A binder to dihydrofolate reductase from Entomoplasmatales faces a mixed chemical problem: at this site, helices and loops place hydrophobic side chains among polar and charged ones, and covering the former must not leave the latter without partners.

Target sequence: MIKMIWAQTSDSVIGKDNALPWSIKEEMQHFRSTTLNQNVLMGGKTFESMNYKGLPNRVNYVLTRDPNKYNAYASENLIFVTDKKSIIGQFKNNQNKDIYIIGGSQVYDLFFDDCDEIIRTIIKGQFEGNVYIKNFNYNNFDKINIVEKEHFYVEYMSRRK

Starting nanobody: AVQLQASGGGFVQPGGSLRLSCAASGFTFSRQAMGWFRQAPGKEREFVSAIGSTGSGTYYADSVKGRFTISRDNSKNTVYLQMNSLRAEDTATYYCAAGWGNKYYLYEEEGYEYWGQGTQVTVSS

Folding the sequences together gives this model.
Amino acid sequence: MIKMIWAQTSDSVIGKDNALPWSIKEEMQHFRSTTLNQNVLMGGKTFESMNYKGLPNRVNYVLTRDPNKYNAYASENLIFVTDKKSIIGQFKNNQNKDIYIIGGSQVYDLFFDDCDEIIRTIIKGQFEGNVYIKNFNYNNFDKINIVEKEHFYVEYMSRRK
Amino acid sequence: AVQLQASGGGFVQPGGSLRLSCAASGFTFSRQAMGWFRQAPGKEREFVSAIGSTGSGTYYADSVKGRFTISRDNSKNTVYLQMNSLRAEDTATYYCAAGWGNKYYLYEEEGYEYWGQGTQVTVSS
């Protein structure tokens, strides 16, 4: 299945420059435990902001228009792809494989119409930022679970078939 | 060779202040996130604070928020921890660490590749 995961404020902030505007350890632990031992997909800018490294203990896919820019980094756990078709072919309607789209904002845009599930964290409180998640149309999704925590809550959404 | 040299520890009374410094060499400092961890006797090492490679994005354990301030000077390859309003529970060996800027691992030891020897902070009346 193709899944999307992010954390945002209620007013759609997902970042400030190359950092998070909040400091919430339990939310980071949620992201890590959810994606551990999974396939993840990120954009080139997200990859560069992580200092040209994938997340450990995952198979990392990096979407880039110019994979030759990163040839020296490629490995069996760090894979560069040029379009979404290869990701859709591998993961859409595959019961044995999940991939988690982890950003940035342009990659969420690209995959929104193809994703099966959304896992979004809503951060409690006010935080200023300059990177935003788009205001997607969730009319075709059901909230199948909400997990409440002290400083945030997590919405699990599934696309209606 | 990579080196992280932490300094500025010592004895201080409750309510006092200390400033820790960590001088780095042997890697491109401006591309690395920096973190502070601490370990009290008989306890696991715990996260204290982190700062992103450019100085944007500062992160703190809940137990130190509002009392500690992390900063960095990339021209001096140095990260700092200003510790104010110190308490007995802040007594620990403080370690600086350099990581690869992975925001999802800033709170975790596995997000950090290089570690300093530590400096002792003792808060006692």

All structures and binding changes here are computed predictions, not measurements. Numbering is sequential along each chain and follows no antibody scheme. Each round alters the current lead, initially the starting nanobody.

## Round 1: positions 102, 104 and 105

Modeling suggests that, with p.Asn102Gln, p.Tyr104Val and p.Tyr105Gln, the binder loses much of its affinity. In the lead's CDR3, Asn102 only grazes the target, Tyr104 rests against target Phe31 and Leu55, and Tyr105 lies along target Arg32 and hydrogen-bonds to Arg58. The variant cannot be placed reliably, and no single swap can be blamed.

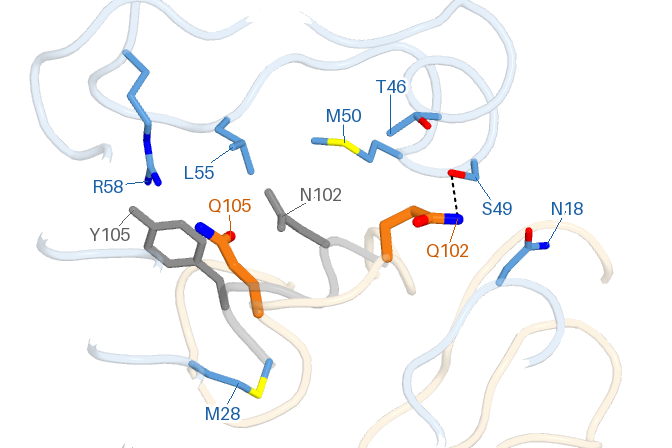
The swaps p.Tyr105Gln and p.Asn102Gln (old side chains gray, new orange), with target residues including Met50, Leu55 and Arg58 in blue. These views use one predicted model apiece and draw its polar contacts as dashes; the text goes by what most predictions agree on, which may be fewer bonds.

## Round 2: positions 56, 105 and 107

Combining p.Ser56Tyr, p.Tyr105Gly and p.Tyr107Gln likely disfavors complex formation strongly. The lead's Ser56 sits near target Asp17, while its Tyr107 hydrogen-bonds to target Ser23 and the Ile24 backbone. Added bulk in CDR2 or the missing CDR3 rings could be responsible, but the variant's placement is uncertain.

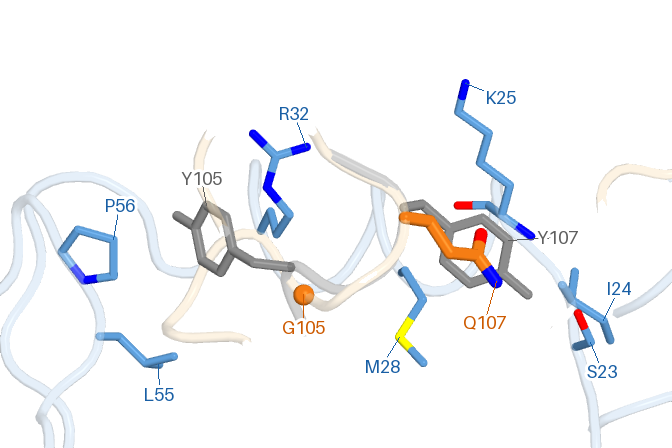
The swaps p.Tyr105Gly and p.Tyr107Gln, overlaid on the lead's pose, with target Ser23, Met28 and Arg32.

## Round 3: positions 100, 103 and 104

What p.Trp100Tyr, p.Lys103Ile and p.Tyr104Met do together is reduce predicted binding. They replace a ring against target Lys53, a lysine skimming target Leu20 and the ring against target Phe31. No dependable pose shows what the replacements do, and the starting design remains the current lead.

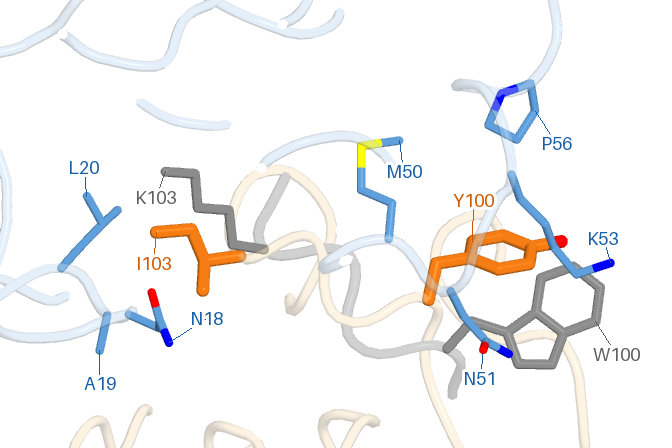
The swaps p.Trp100Tyr and p.Lys103Ile, with target Leu20, Asn51 and Lys53.

## Round 4: position 107

Modeling suggests that, upon p.Tyr107Met, the binder gains affinity. Methionine gives up the hydrogen bonds to target Ser23 and Ile24 but stays against Lys25 and Met28. Among other shifts, binder Glu108 gains a salt bridge to target Lys25. Flexible nonpolar contact may be worth more here than hydrogen bonds, for which water competes. This variant becomes the current lead.

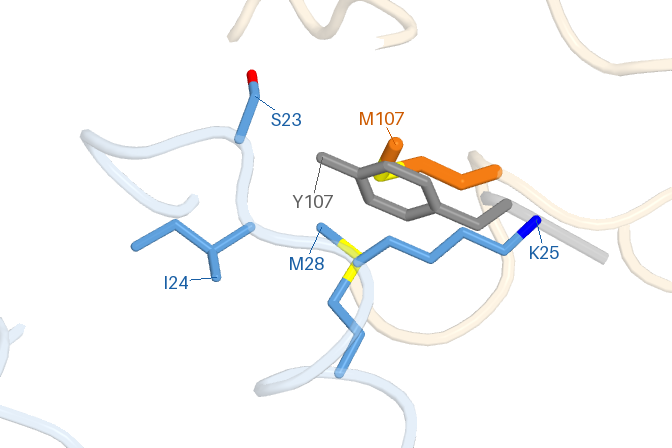
The swap p.Tyr107Met, with target Ser23, Ile24, Lys25 and Met28.

## Round 5: positions 31, 57 and 113

The set p.Arg31Gln, p.Gly57Ile and p.Glu113Asp likely disfavors complex formation. All three original residues make only marginal contact. Afterward, binder Gln31 has a backbone hydrogen bond to target Asn51, binder Ile57 meets target Lys16 and Ala19, and binder Asp113 pairs with target Lys53. These apparent gains do not explain the decline.

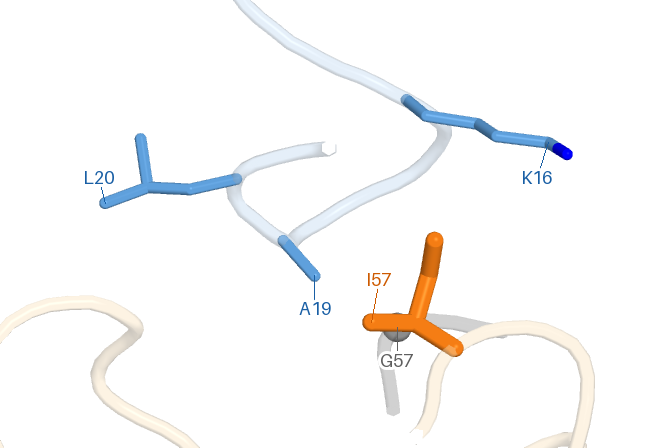
The swap p.Gly57Ile, with target Lys16, Ala19 and Leu20.

## Round 6: position 105

Essentially, p.Tyr105Thr leaves predicted binding as it was. Threonine loses the ring's contact with target Arg32 and Pro56 and its hydrogen bond to Arg58. Binder Tyr104 meanwhile reaches target Thr46 and Met50, which may compensate. The current lead keeps Tyr105.

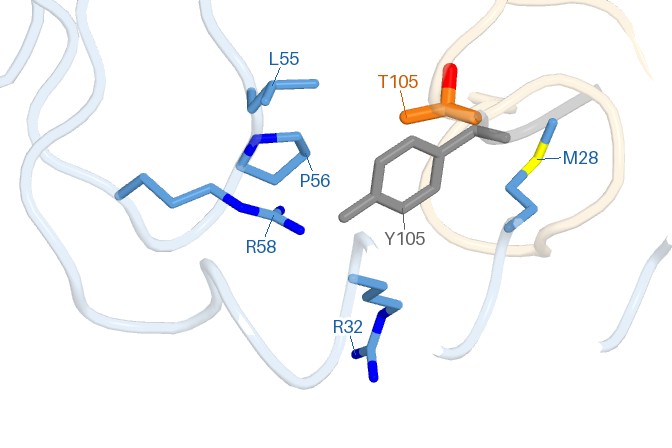
The swap p.Tyr105Thr, with target Arg32, Pro56 and Arg58.

## Round 7: leucine at 104

Modeling suggests that p.Tyr104Leu costs the binder much of its affinity. The lead's tyrosine lies against target Leu20 and Phe31, with a backbone hydrogen bond to Arg32, whereas the variant has no reliable pose. Hydrophobicity alone seems insufficient here.

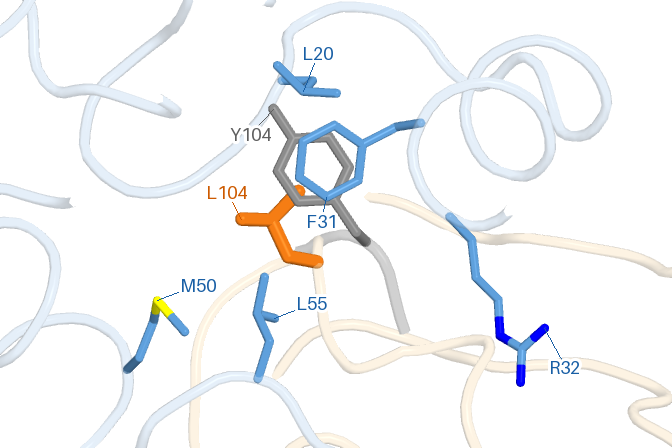
The swap p.Tyr104Leu, with target Leu20, Phe31 and Arg32.

## Round 8: isoleucine at 104

The swap p.Tyr104Ile likely disfavors complex formation strongly. Again the new contacts are uncertain. A branched aliphatic group probably cannot replace the broad, flat surface that a ring offers target Phe31.

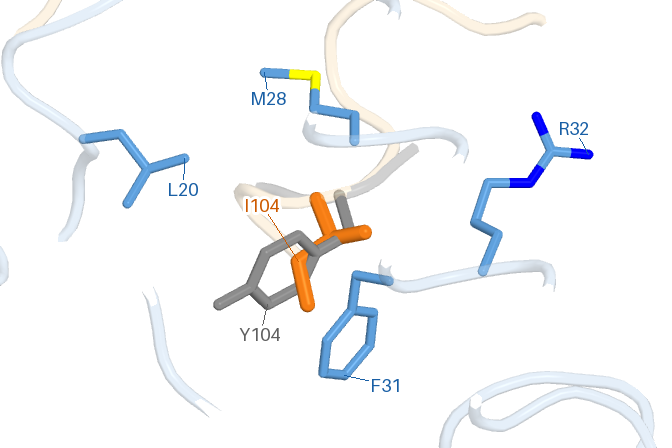
The swap p.Tyr104Ile, with target Leu20, Met28 and Phe31.

## Round 9: positions 57, 100 and 104

What p.Gly57Val, p.Trp100Ser and p.Tyr104Trp do is boost predicted binding. Binder Val57 covers target Lys16, Ala19 and Pro21, where glycine offered little. Binder Ser100 surrenders close contact with target Lys53 and Pro56. Binder Trp104 stays against target Phe31 and extends to Met50, Leu55 and Ile102. Its larger ring plausibly fills this hydrophobic patch better, although this round cannot apportion credit. All three swaps enter the current lead.

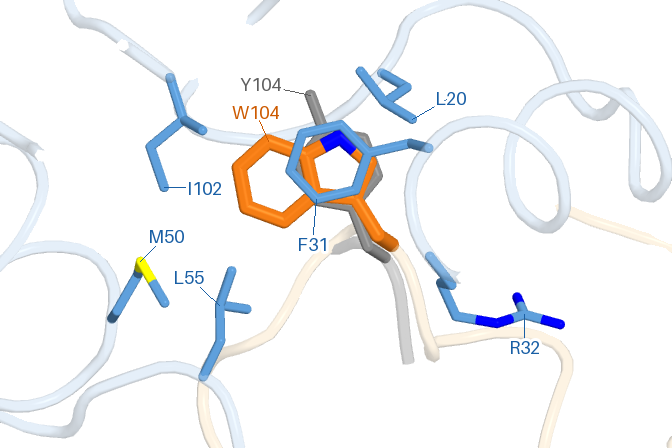
The swap p.Tyr104Trp, with target Phe31, Met50, Leu55 and Ile102.

## Round 10: position 107

Modeling suggests a large loss of affinity upon p.Met107Thr. Methionine lies across target Ser23, Lys25 and Met28, while threonine merely brushes Ser23. The shorter, more polar side chain apparently lacks the reach this position needs.

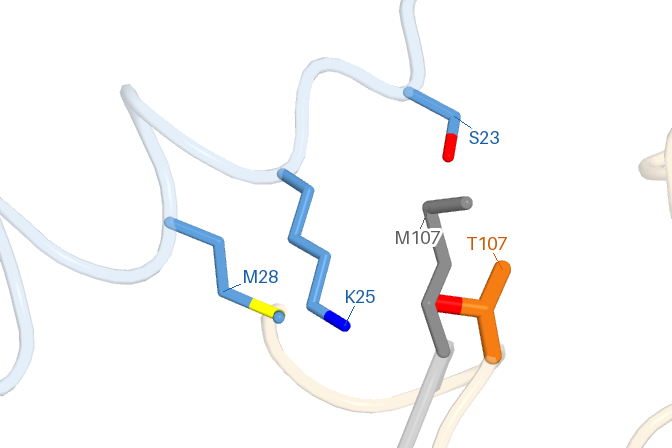
The swap p.Met107Thr, with target Ser23, Lys25 and Met28.

## Round 11: arginine at 56

Introducing p.Ser56Arg likely disfavors complex formation strongly. In the current lead, serine nestles against target Lys16 and hydrogen-bonds to Asp17. Arginine could in principle pair with that aspartate, but its bulk, or its charge beside the lysine, may interfere. Without a trustworthy pose, this remains conjecture.

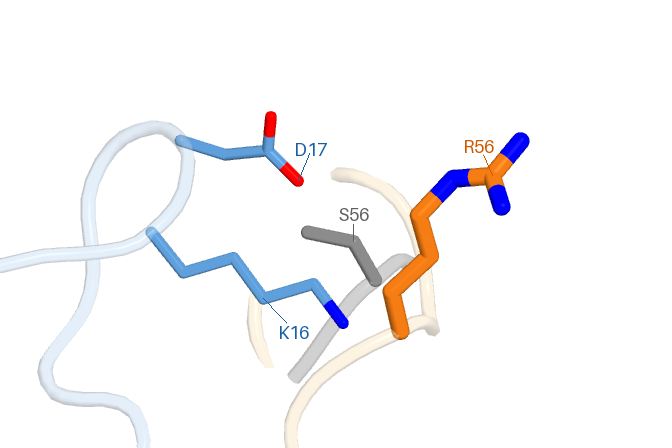
The swap p.Ser56Arg, with target Lys16 and Asp17.

## Round 12: position 106

The effect of p.Leu106Ile is to boost predicted binding. Leucine makes no lasting contact, whereas isoleucine settles against target Met28, although binder Trp104 loses contact with target Met50. Branching closer to the backbone may put nonpolar surface where the target can reach it. The swap is carried forward.

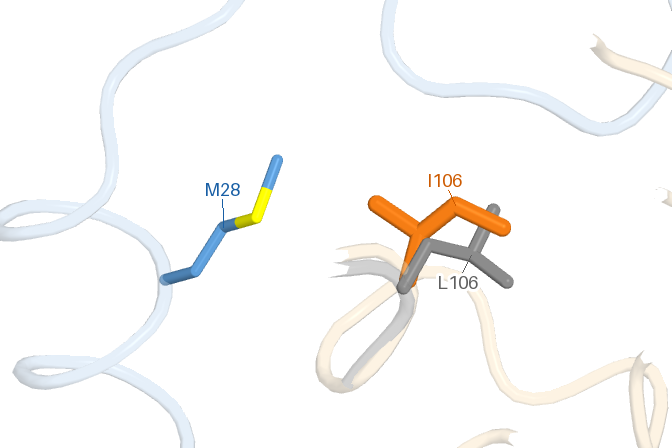
The swap p.Leu106Ile, with target Met28.

## Round 13: positions 56, 100 and 102

Modeling suggests that affinity falls sharply with p.Ser56Leu, p.Ser100Arg and p.Asn102Asp. The lead's Ser56 hydrogen-bonds to target Asp17, its Ser100 backbone bonds to target Asn51, and its Asn102 skims target Leu55 and Pro56. The variant's placement is unresolved, so the lost hydroxyls, added bulk and new charges all remain suspects.

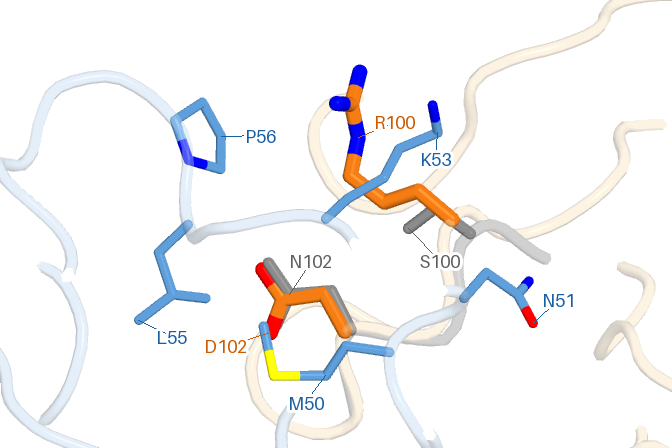
The swaps p.Ser100Arg and p.Asn102Asp, with target Asn51, Lys53, Leu55 and Pro56.

## Round 14: glutamate at 56

The swap p.Ser56Glu likely disfavors complex formation. Glutamate keeps contact with target Lys16 but replaces the hydrogen bond to Asp17 with a nearby like charge. Binder Thr54 also loses its hold on that aspartate. Repulsion may add to a size problem, since oppositely charged arginine also fares poorly.

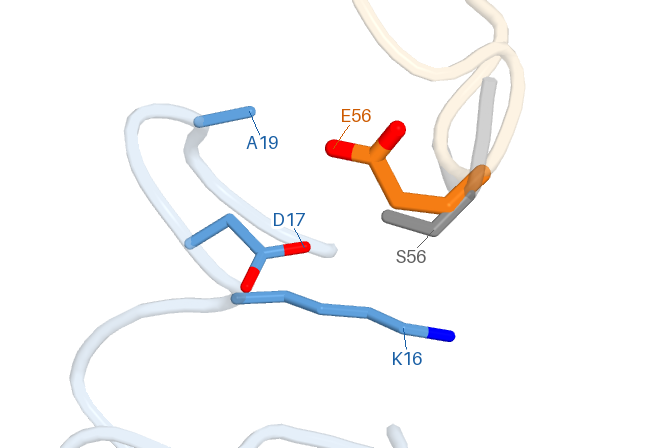
The swap p.Ser56Glu, with target Lys16, Asp17 and Ala19.

## Round 15: tyrosine at 104

What p.Trp104Tyr does is greatly reduce predicted binding. Tyrosine retains contact with target Phe31 and the backbone hydrogen bond to Arg32, but no longer covers Leu55 or Ile102. This reversal isolates one swap from round 9 and supports the value of the larger ring in this lead.

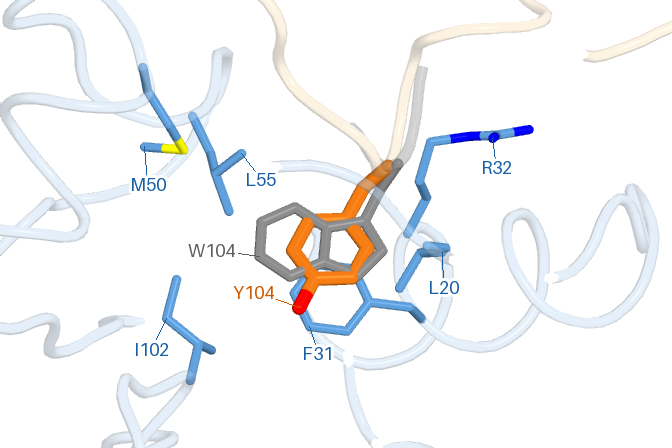
The swap p.Trp104Tyr, with target Phe31, Leu55 and Ile102.

## Round 16: position 103

Modeling suggests that, upon p.Lys103Ile, the binder loses affinity. Lysine lies along target Ala19 and Leu20, while isoleucine meets only Leu20. Lysine's long, flexible chain may follow this loop better than a short, branched one.

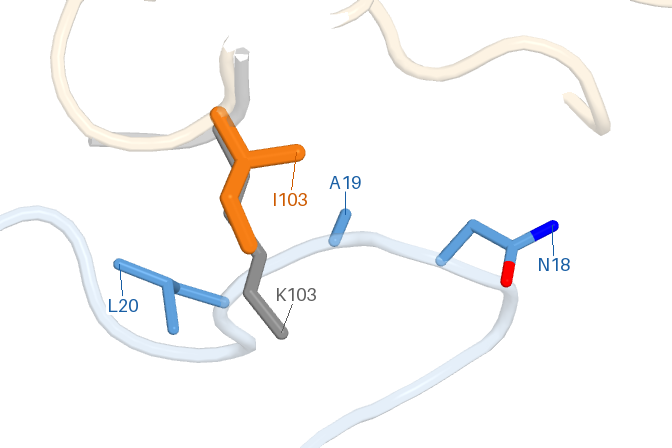
The swap p.Lys103Ile, with target Asn18, Ala19 and Leu20.

## What the site favors

The best design of the series is the round 12 variant, predicted to bind far better than the start. It carries p.Gly57Val, p.Trp100Ser, p.Tyr104Trp, p.Leu106Ile and p.Tyr107Met.

Final sequence: AVQLQASGGGFVQPGGSLRLSCAASGFTFSRQAMGWFRQAPGKEREFVSAIGSTGSVTYYADSVKGRFTISRDNSKNTVYLQMNSLRAEDTATYYCAAGSGNKWYIMEEEGYEYWGQGTQVTVSS

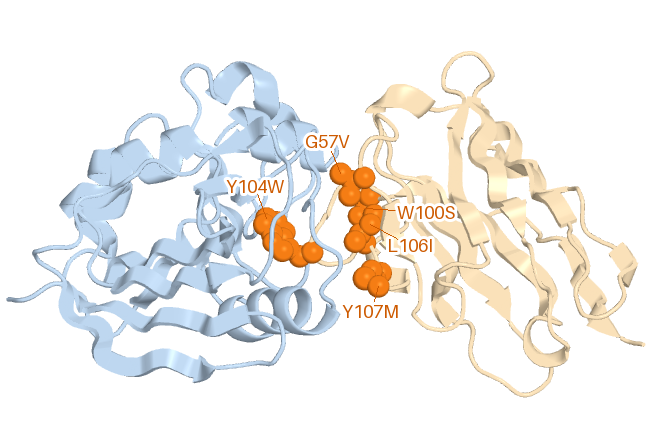
The final complex, with the target pale blue, the binder pale orange and side chains that differ from the start as orange spheres.

The predictions favor a hydrophobic center built from CDR3. Binder position 104 wants a large aromatic ring, preferably tryptophan, against target Phe31, Leu55 and Ile102. Binder Ile106 and Met107 suit the surface around target Met28, and binder Lys103 supplies length along target Ala19 and Leu20.

Around this center, the favored design keeps a small hydrogen-bond donor, Ser56, beside target Asp17. Its Glu108 pairs with target Lys25 and Arg32, and its Glu113 with target Lys53, though neither glutamate is tested alone, nor are binder Val57 and Ser100. Binder position 105 tolerates threonine in an earlier lead.

The modeled results argue against aliphatic residues or a smaller ring at binder position 104, a short polar residue at 107, isoleucine at 103, and large charged residues at 56.